# Nanobody variants against a DUF3052 domain-containing protein

The target was a DUF3052 domain-containing protein from Bacteroidota: MDNILKKLRYGEQERIAVLNAPEDFHDRITGLLPDVQIDTEVNARYLYEFMIAFTPGSADVEKLGPACIQNLSDDGKLWLAYPKGSSRRYKTDINRDRGWETVEETGFRRVSQVAIDDDWSALRFRNTKHIKSAKQNN

The starting nanobody, numbered sequentially along its chain, was: QLQLVESGGGLVQAGGSMRLSCAASGSVTFISSGWHRQAPGKQRELVAAIVKKYTYYDDSVKGRFTISRDNTKNTVYLQMNSLKVEDTAVYYCARLTDVDNKWQLYWGQGTQVTVSS

Computed backbone of the complex, before any changes:
Amino acid sequence: MDNILKKLRYGEQERIAVLNAPEDFHDRITGLLPDVQIDTEVNARYLYEFMIAFTPGSADVEKLGPACIQNLSDDGKLWLAYPKGSSRRYKTDINRDRGWETVEETGFRRVSQVAIDDDWSALRFRNTKHIKSAKQNN
Amino acid sequence: QLQLVESGGGLVQAGGSMRLSCAASGSVTFISSGWHRQAPGKQRELVAAIVKKYTYYDDSVKGRFTISRDNTKNTVYLQMNSLKVEDTAVYYCARLTDVDNKWQLYWGQGTQVTVSS
Repeated sequence: MDNILKKLRYGEQERIAVLNAPEDFHDRITGLLPDVQIDTEVNARYLYEFMIAFTPGSADVEKLGPACIQNLSDDGKLWLAYPKGSSRRYKTDINRDRGWETVEETGFRRVSQVAIDDDWSALRFRNTKHIKSAKQNN
Repeated sequence: QLQLVESGGGLVQAGGSMRLSCAASGSVTFISSGWHRQAPGKQRELVAAIVKKYTYYDDSVKGRFTISRDNTKNTVYLQMNSLKVEDTAVYYCARLTDVDNKWQLYWGQGTQVTVSS
């Protein structure tokens, strides 16, 4: 099995969102998941258990973060992909450690990072109510 | 029991302004609030959303529409300026909340906005 699904913690969801993705990533996921409905735009009436959005820069994080959250299920997997510092194809003002304030200030926290390919990494964000080490604050 | 009550729609000339309101009945904290629209023959699309202080706008409305929230009235607003005929649609408030540890998306009844040339 291609381990990208394992890296992204895909859990046999029947419908997922793959937003603003490079064509090669979209084709890869479509080929790996032929029986899964893959939405390239958020369906307004659906709460997704798995979403990945490609955010090449901070403006994209600011735009796509709230859009994803509007239709995210409780403890749904939210991945935001960003260009690697080593990428020769993409320049960006964000990295693993900076540029995520619009998502984190809404109650989400970075919980893992994976490499997608030579150009892209992805961060998983999880609502802090589901993170035991974060402790419940008043 | 939770109800979303939309108001503020109607007929307006192109170039005009209109404000939509969506008040929640009951004492509920919302994770996200948004406005969607559906024009005849098209799919319902997200127009604007607000999560805490952060906002999203569809490119077709950015700079013309403003989403805002008044937590004391448990109401979310959509201020629509410089309206175009293309903005004609039924507008729906949608608000996401946590009910018994499950996120649930609640919808308003829809309000017609008609922009005449």

All structures and binding outcomes here were predicted from computer models of the interface, and none was measured.

1. The first mutant had arginine in place of Trp103, a CDR3 residue that lay against the target's Leu72, Ser73 and Asp74 and hydrogen-bonded to Asp74. It ranked lower than the starting design, which remained the running best. The model found no reliable binding position for it. Arginine could in principle pair with an aspartate, but apparently that did not make up for losing the broad indole ring.

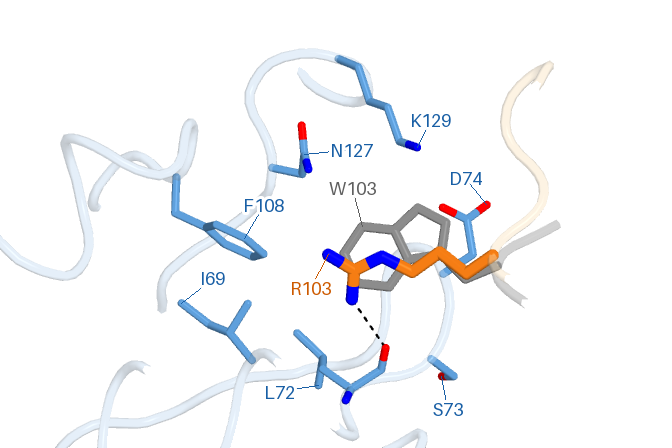
Arginine (orange) in place of the binder's Trp103 (gray), with target residues in blue, including Leu72, Ser73 and Asp74. Here and below, any dashes link polar atoms that lie close in one sampled model; only those that persist from model to model count as bonds in the text.

2. Two changes came together: arginine in place of Tyr54 in CDR2 and phenylalanine in place of Leu105 in CDR3. Tyr54 rested on the target's helical Thr102, Glu105 and Thr106, with a hydrogen bond to Glu105, while Leu105 touched target Leu47. By the model, this mutant was less likely to bind than the running best. Its placement was uncertain, and either change could have been responsible.

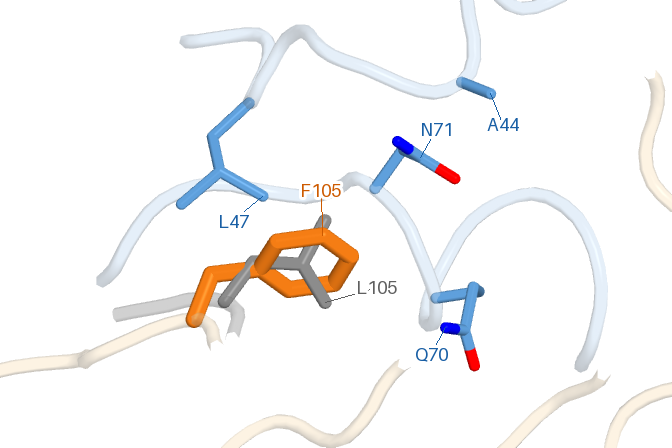
Phenylalanine in place of Leu105, overlaid on the earlier design's pose, with target Ala44, Leu47, Gln70 and Asn71.

3. Next came tyrosine in place of Lys53 in CDR2 and tryptophan in place of Asp98 in CDR3. The old residues formed salt bridges with the target's Glu105 and Lys129, respectively. The pair ranked below the running best and gave no dependable complex. Removing both charge pairs was a plausible cause, though their separate costs were unknown.

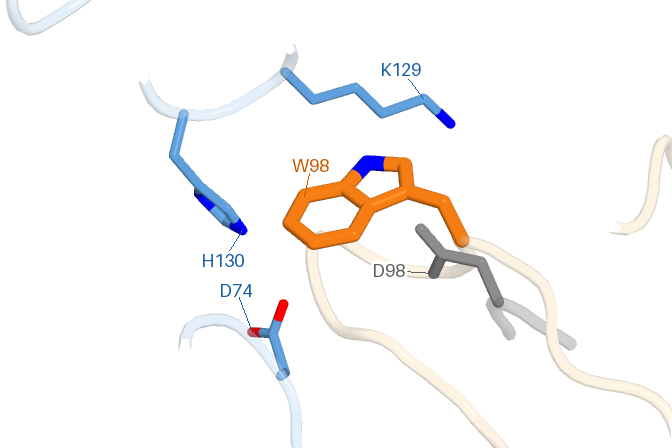
Tryptophan in place of Asp98, with target Asp74, Lys129 and His130.

4. This mutant carried arginine in place of Ser33, a CDR1 residue that only grazed the target's Gln70. The model judged it less likely to bind than the running best. Its new contacts could not be trusted, but several binder residues already surrounded Gln70, so a long, charged side chain may have had too little room.

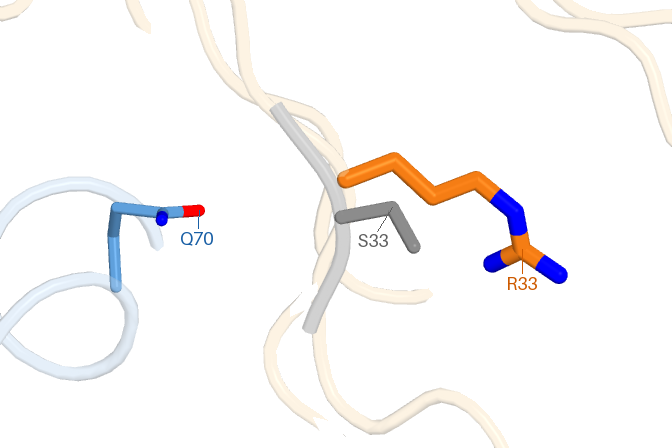
Arginine in place of Ser33, with target Gln70.

5. Phenylalanine in place of Val51 in CDR2 was combined with tyrosine in place of Ala94 in CDR3. Val51 sat against the target's Pro66, Ile69 and Thr106, and the backbone of Ala94 hydrogen-bonded to target Gln70. The mutant ranked lower than the running best and had no well-defined binding mode. One or both aromatic rings may have crowded a site suited to a small residue.

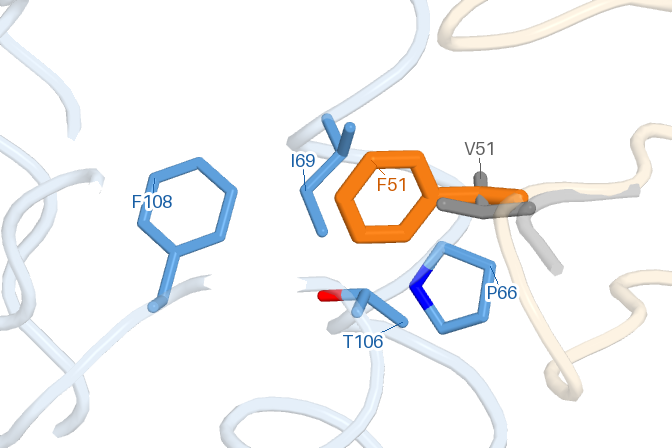
Phenylalanine in place of Val51, overlaid on the earlier design's pose, with target Pro66, Ile69, Thr106 and Phe108.

6. Here the changes were glutamate in place of Thr55 in CDR2 and lysine in place of Leu105. Thr55 lightly brushed the target's Glu62 and Pro66, and Leu105 leaned on target Leu47. This mutant ranked higher and became the running best, so both changes were carried forward. Glu55 stayed as peripheral as the threonine had been. Lys105 lay against target Leu47 and Gln70 and hydrogen-bonded to the backbones of Ala44 and Gln70. Lysine can pack with its hydrocarbon stem while donating hydrogen bonds from its tip, but the gain could not be assigned to either change alone.

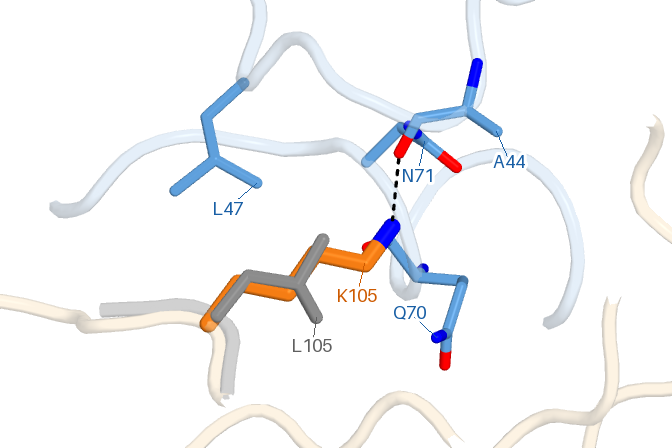
Lysine in place of Leu105, with target Ala44, Leu47, Gln70 and Asn71.

7. The next mutant had phenylalanine in place of Trp103, which now touched the target's Phe108 as well as Leu72, Ser73 and Asp74, and still hydrogen-bonded to Asp74. Binding was predicted to be less likely than for the running best, and the model could not place the nanobody with confidence. Being aromatic was apparently not enough, perhaps because phenylalanine covers less surface and lacks the indole NH.

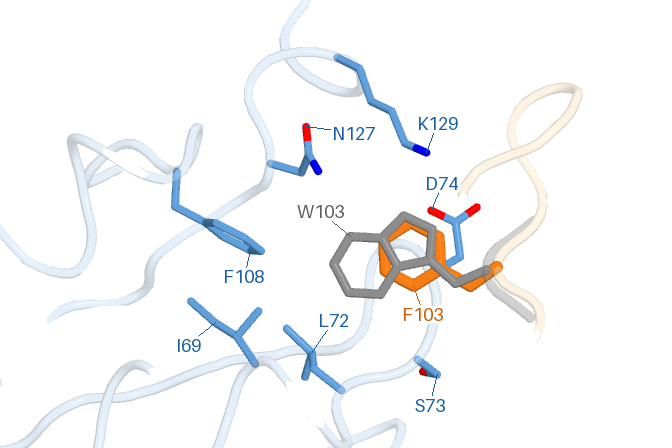
Phenylalanine in place of Trp103, with target residues including Leu72, Ser73, Asp74 and Phe108.

8. Alanine in place of Trp103 put a methyl group where the indole had met that same target loop and Phe108. The result ranked far lower than the running best, with no reliable arrangement of the two chains. The drop was larger than with phenylalanine, which suggested that a ring preserved some useful packing that a methyl group could not.

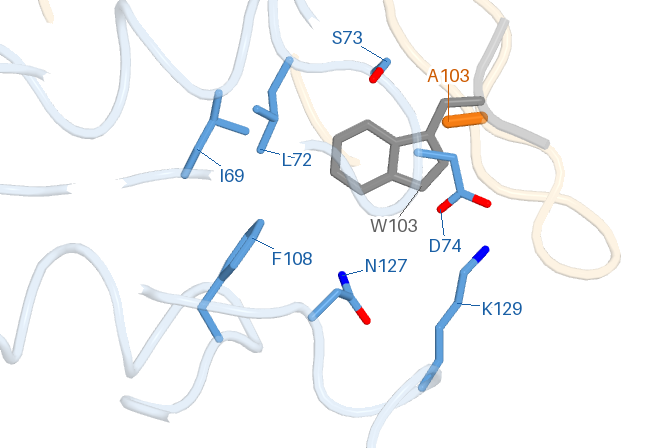
Alanine in place of Trp103, overlaid on the earlier design's pose, with target residues including Leu72, Asp74 and Phe108.

9. This mutant had alanine in place of Thr97, a CDR3 residue with no consistent contact with the target. It ranked far higher and took over as the running best. Ala97 made no lasting contact either. Elsewhere, binder Trp103 gained a contact with target Asn127, and binder Asp98 no longer sat close to the like-charged target Asp74. The effect was probably indirect, with alanine letting CDR3 settle into a more favorable shape.

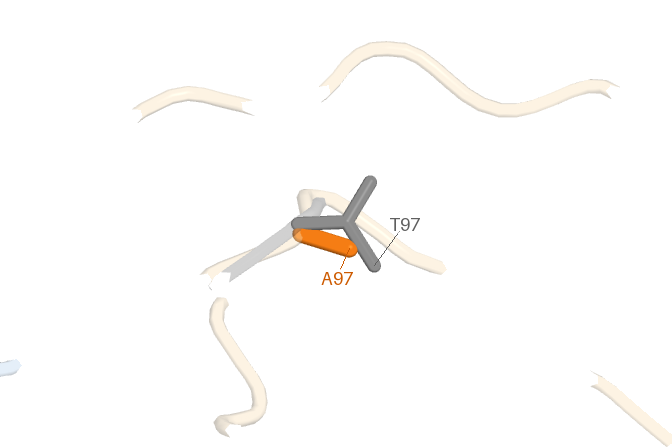
Alanine in place of Thr97, with no target residue close enough to be drawn.

10. Serine in place of Trp103 followed. In the running best, the tryptophan contacted the target's Leu72, Ser73, Asp74, Phe108 and Asn127. By the model, the mutant was far less likely to bind, and its position on the target was unresolved. A small polar side chain presumably could not span this patch, just as alanine could not.

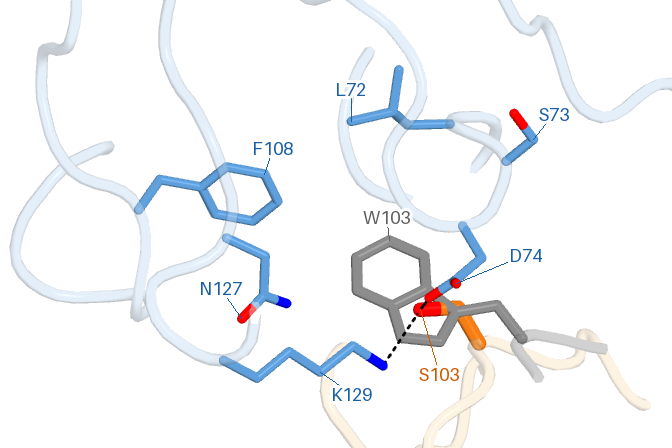
Serine in place of Trp103, with target residues including Leu72, Asp74, Phe108 and Asn127.

11. Another CDR3 mutant carried lysine in place of Asn101, which hydrogen-bonded to the target's Lys129. It ranked below the running best. Lys101 only skimmed target Asp74 and Lys129, and two CDR2 contacts disappeared: Val51 with target Ile69, and Tyr54 with target Thr106. The likely problem was trading a hydrogen-bond acceptor for a positive charge beside a target lysine.

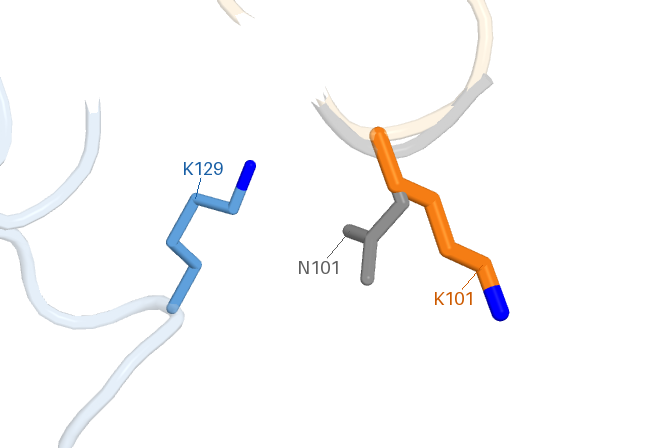
Lysine in place of Asn101, with target Lys129.

12. In CDR1, glutamate went in place of Ser32, which touched and hydrogen-bonded to the target's Gln70. The model ranked this mutant far lower than the running best. Glu32 still lay against Gln70 and hydrogen-bonded to its backbone. However, binder Val51 lost target Pro66 and Ile69, and binder Lys53 lost its salt bridge to target Glu105. Fitting in the longer, charged side chain seemed to shift CDR2 away from its partners.

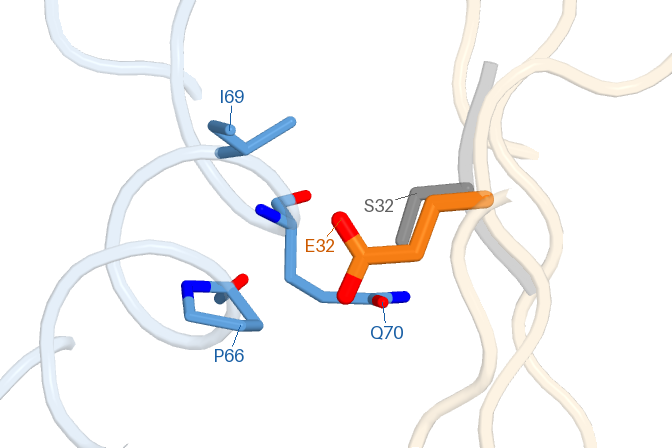
Glutamate in place of Ser32, with target Pro66, Ile69 and Gln70.

13. Aspartate in place of Tyr54 changed the CDR2 residue that covered the target's Thr102, Glu105 and Thr106 and hydrogen-bonded to Glu105. This mutant was predicted to be far less likely to bind than the running best, and no trustworthy complex emerged. Losing the ring and bringing a negative charge toward Glu105 probably both hurt. The second mutant, with arginine here, also fitted a preference for tyrosine, though it carried another change.

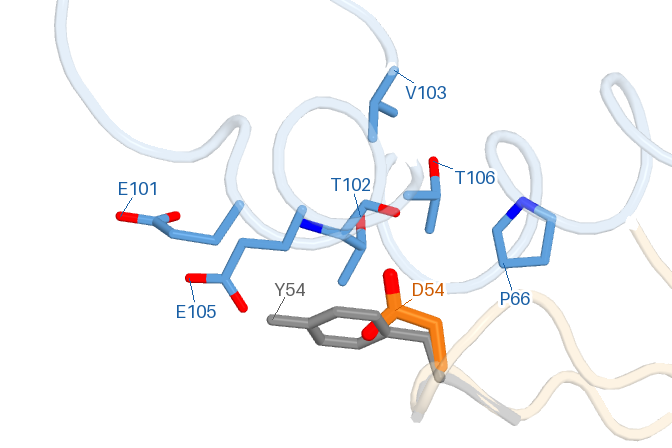
Aspartate in place of Tyr54, overlaid on the earlier design's pose, with target residues including Glu101, Thr102, Glu105 and Thr106.

14. Leucine in place of Lys105 returned that position to its starting residue. The lysine touched the target's Leu47 and Gln70 and hydrogen-bonded to Asn71 and to the backbones of Ala44 and Gln70. The mutant ranked higher and became the running best. Leu105 kept only the Leu47 contact, while the binder's framework Leu46 gained contacts with target Val42 and Gln70. Less favorably, binder Trp103 lost target Asn127, and binder Glu45 came near the like-charged target Glu41. Lysine's hydrogen bonds may not have repaid the cost of taking its charge out of water. This hinted that Glu55 had been the useful change in the sixth mutant, but it was never tested alone, and its contacts offered no explanation.

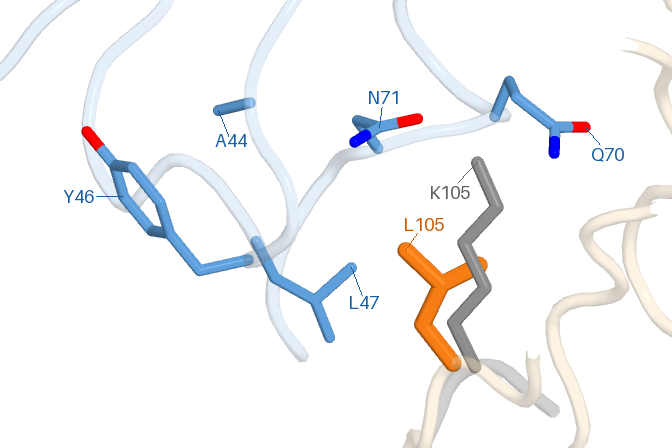
Leucine in place of Lys105, with target Ala44, Tyr46, Leu47, Gln70 and Asn71.

15. This mutant had glutamate in place of Tyr57, a CDR2 residue in glancing contact with the target's Lys63. It ranked far below the running best. Glu57 formed no salt bridge with Lys63, nor any other persistent contact. Binder Tyr56 gained target Pro66 and binder Glu45 moved away from target Glu41, but binder Leu46 lost target Val42 and Gln70. These shifts did not readily explain so large a drop, and the tyrosine may have been supporting the nanobody's own structure.

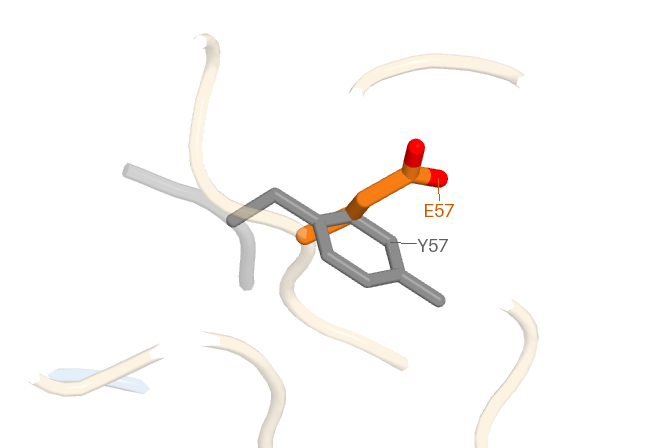
Glutamate in place of Tyr57, with no target residue near enough to be drawn.

16. Glycine in place of Lys52 in CDR2 was paired with arginine in place of Trp103. Lys52 rested on the target's Thr106, and Trp103 on its Leu72, Ser73, Asp74 and Phe108. The model rated the mutant far less likely to bind than the running best and settled on no clear binding mode. Arginine at 103 had already ranked lower on its own in the starting design. Glycine may also have loosened CDR2, but its share could not be separated.

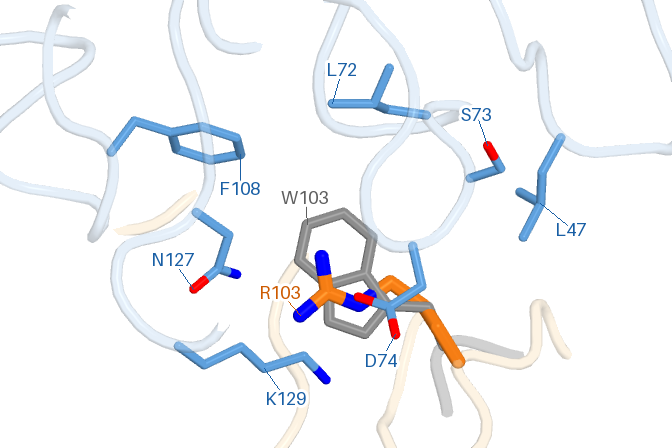
Arginine in place of Trp103, overlaid on the earlier design's pose, with target residues including Leu72, Ser73, Asp74 and Phe108.

The best design overall was the fourteenth mutant, which ranked far higher than the start and had a confidently predicted interface. It differed from the start only by glutamate in place of Thr55 and alanine in place of Thr97.

Its sequence was: QLQLVESGGGLVQAGGSMRLSCAASGSVTFISSGWHRQAPGKQRELVAAIVKKYEYYDDSVKGRFTISRDNTKNTVYLQMNSLKVEDTAVYYCARLADVDNKWQLYWGQGTQVTVSS

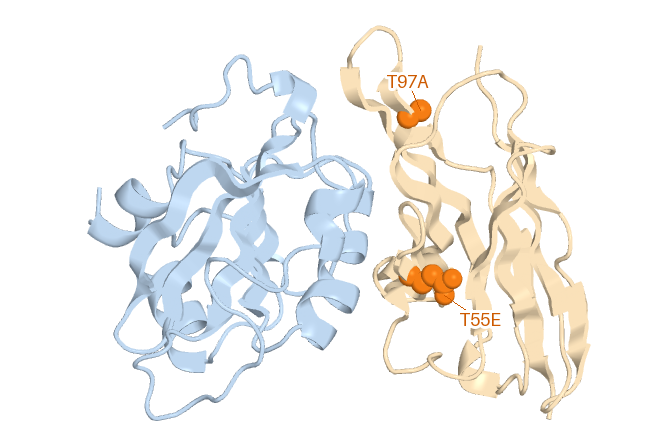
The whole final complex, with the target in pale blue, the binder in pale orange and the changed side chains, Glu55 and Ala97, as orange spheres.

Against this target, the predictions favored two aromatic anchors on the binder: tryptophan at 103, across the target's Leu72 to Asp74 loop and Phe108, and tyrosine at 54, on the helix bearing target Glu105. Around target Gln70 they favored small binder residues, namely Ser32, Ser33 and probably Ala94. The binder's aliphatic Leu46, Val51 and Leu105 supplied further packing. Its Lys53, Asp59 and Asp98 paired with target Glu105, Lys63 and Lys129, respectively, though none of these bridges was tested singly. Away from the main contacts, the predictions favored alanine at 97, tyrosine at 57 and, less certainly, glutamate at 55.

The predictions argued against every tested replacement for Trp103, against long, charged side chains at 32 and 33, against acidic residues at 54 and 57, and against lysine at 101. At 105, they preferred leucine's simple hydrophobic contact to lysine's extra hydrogen bonds.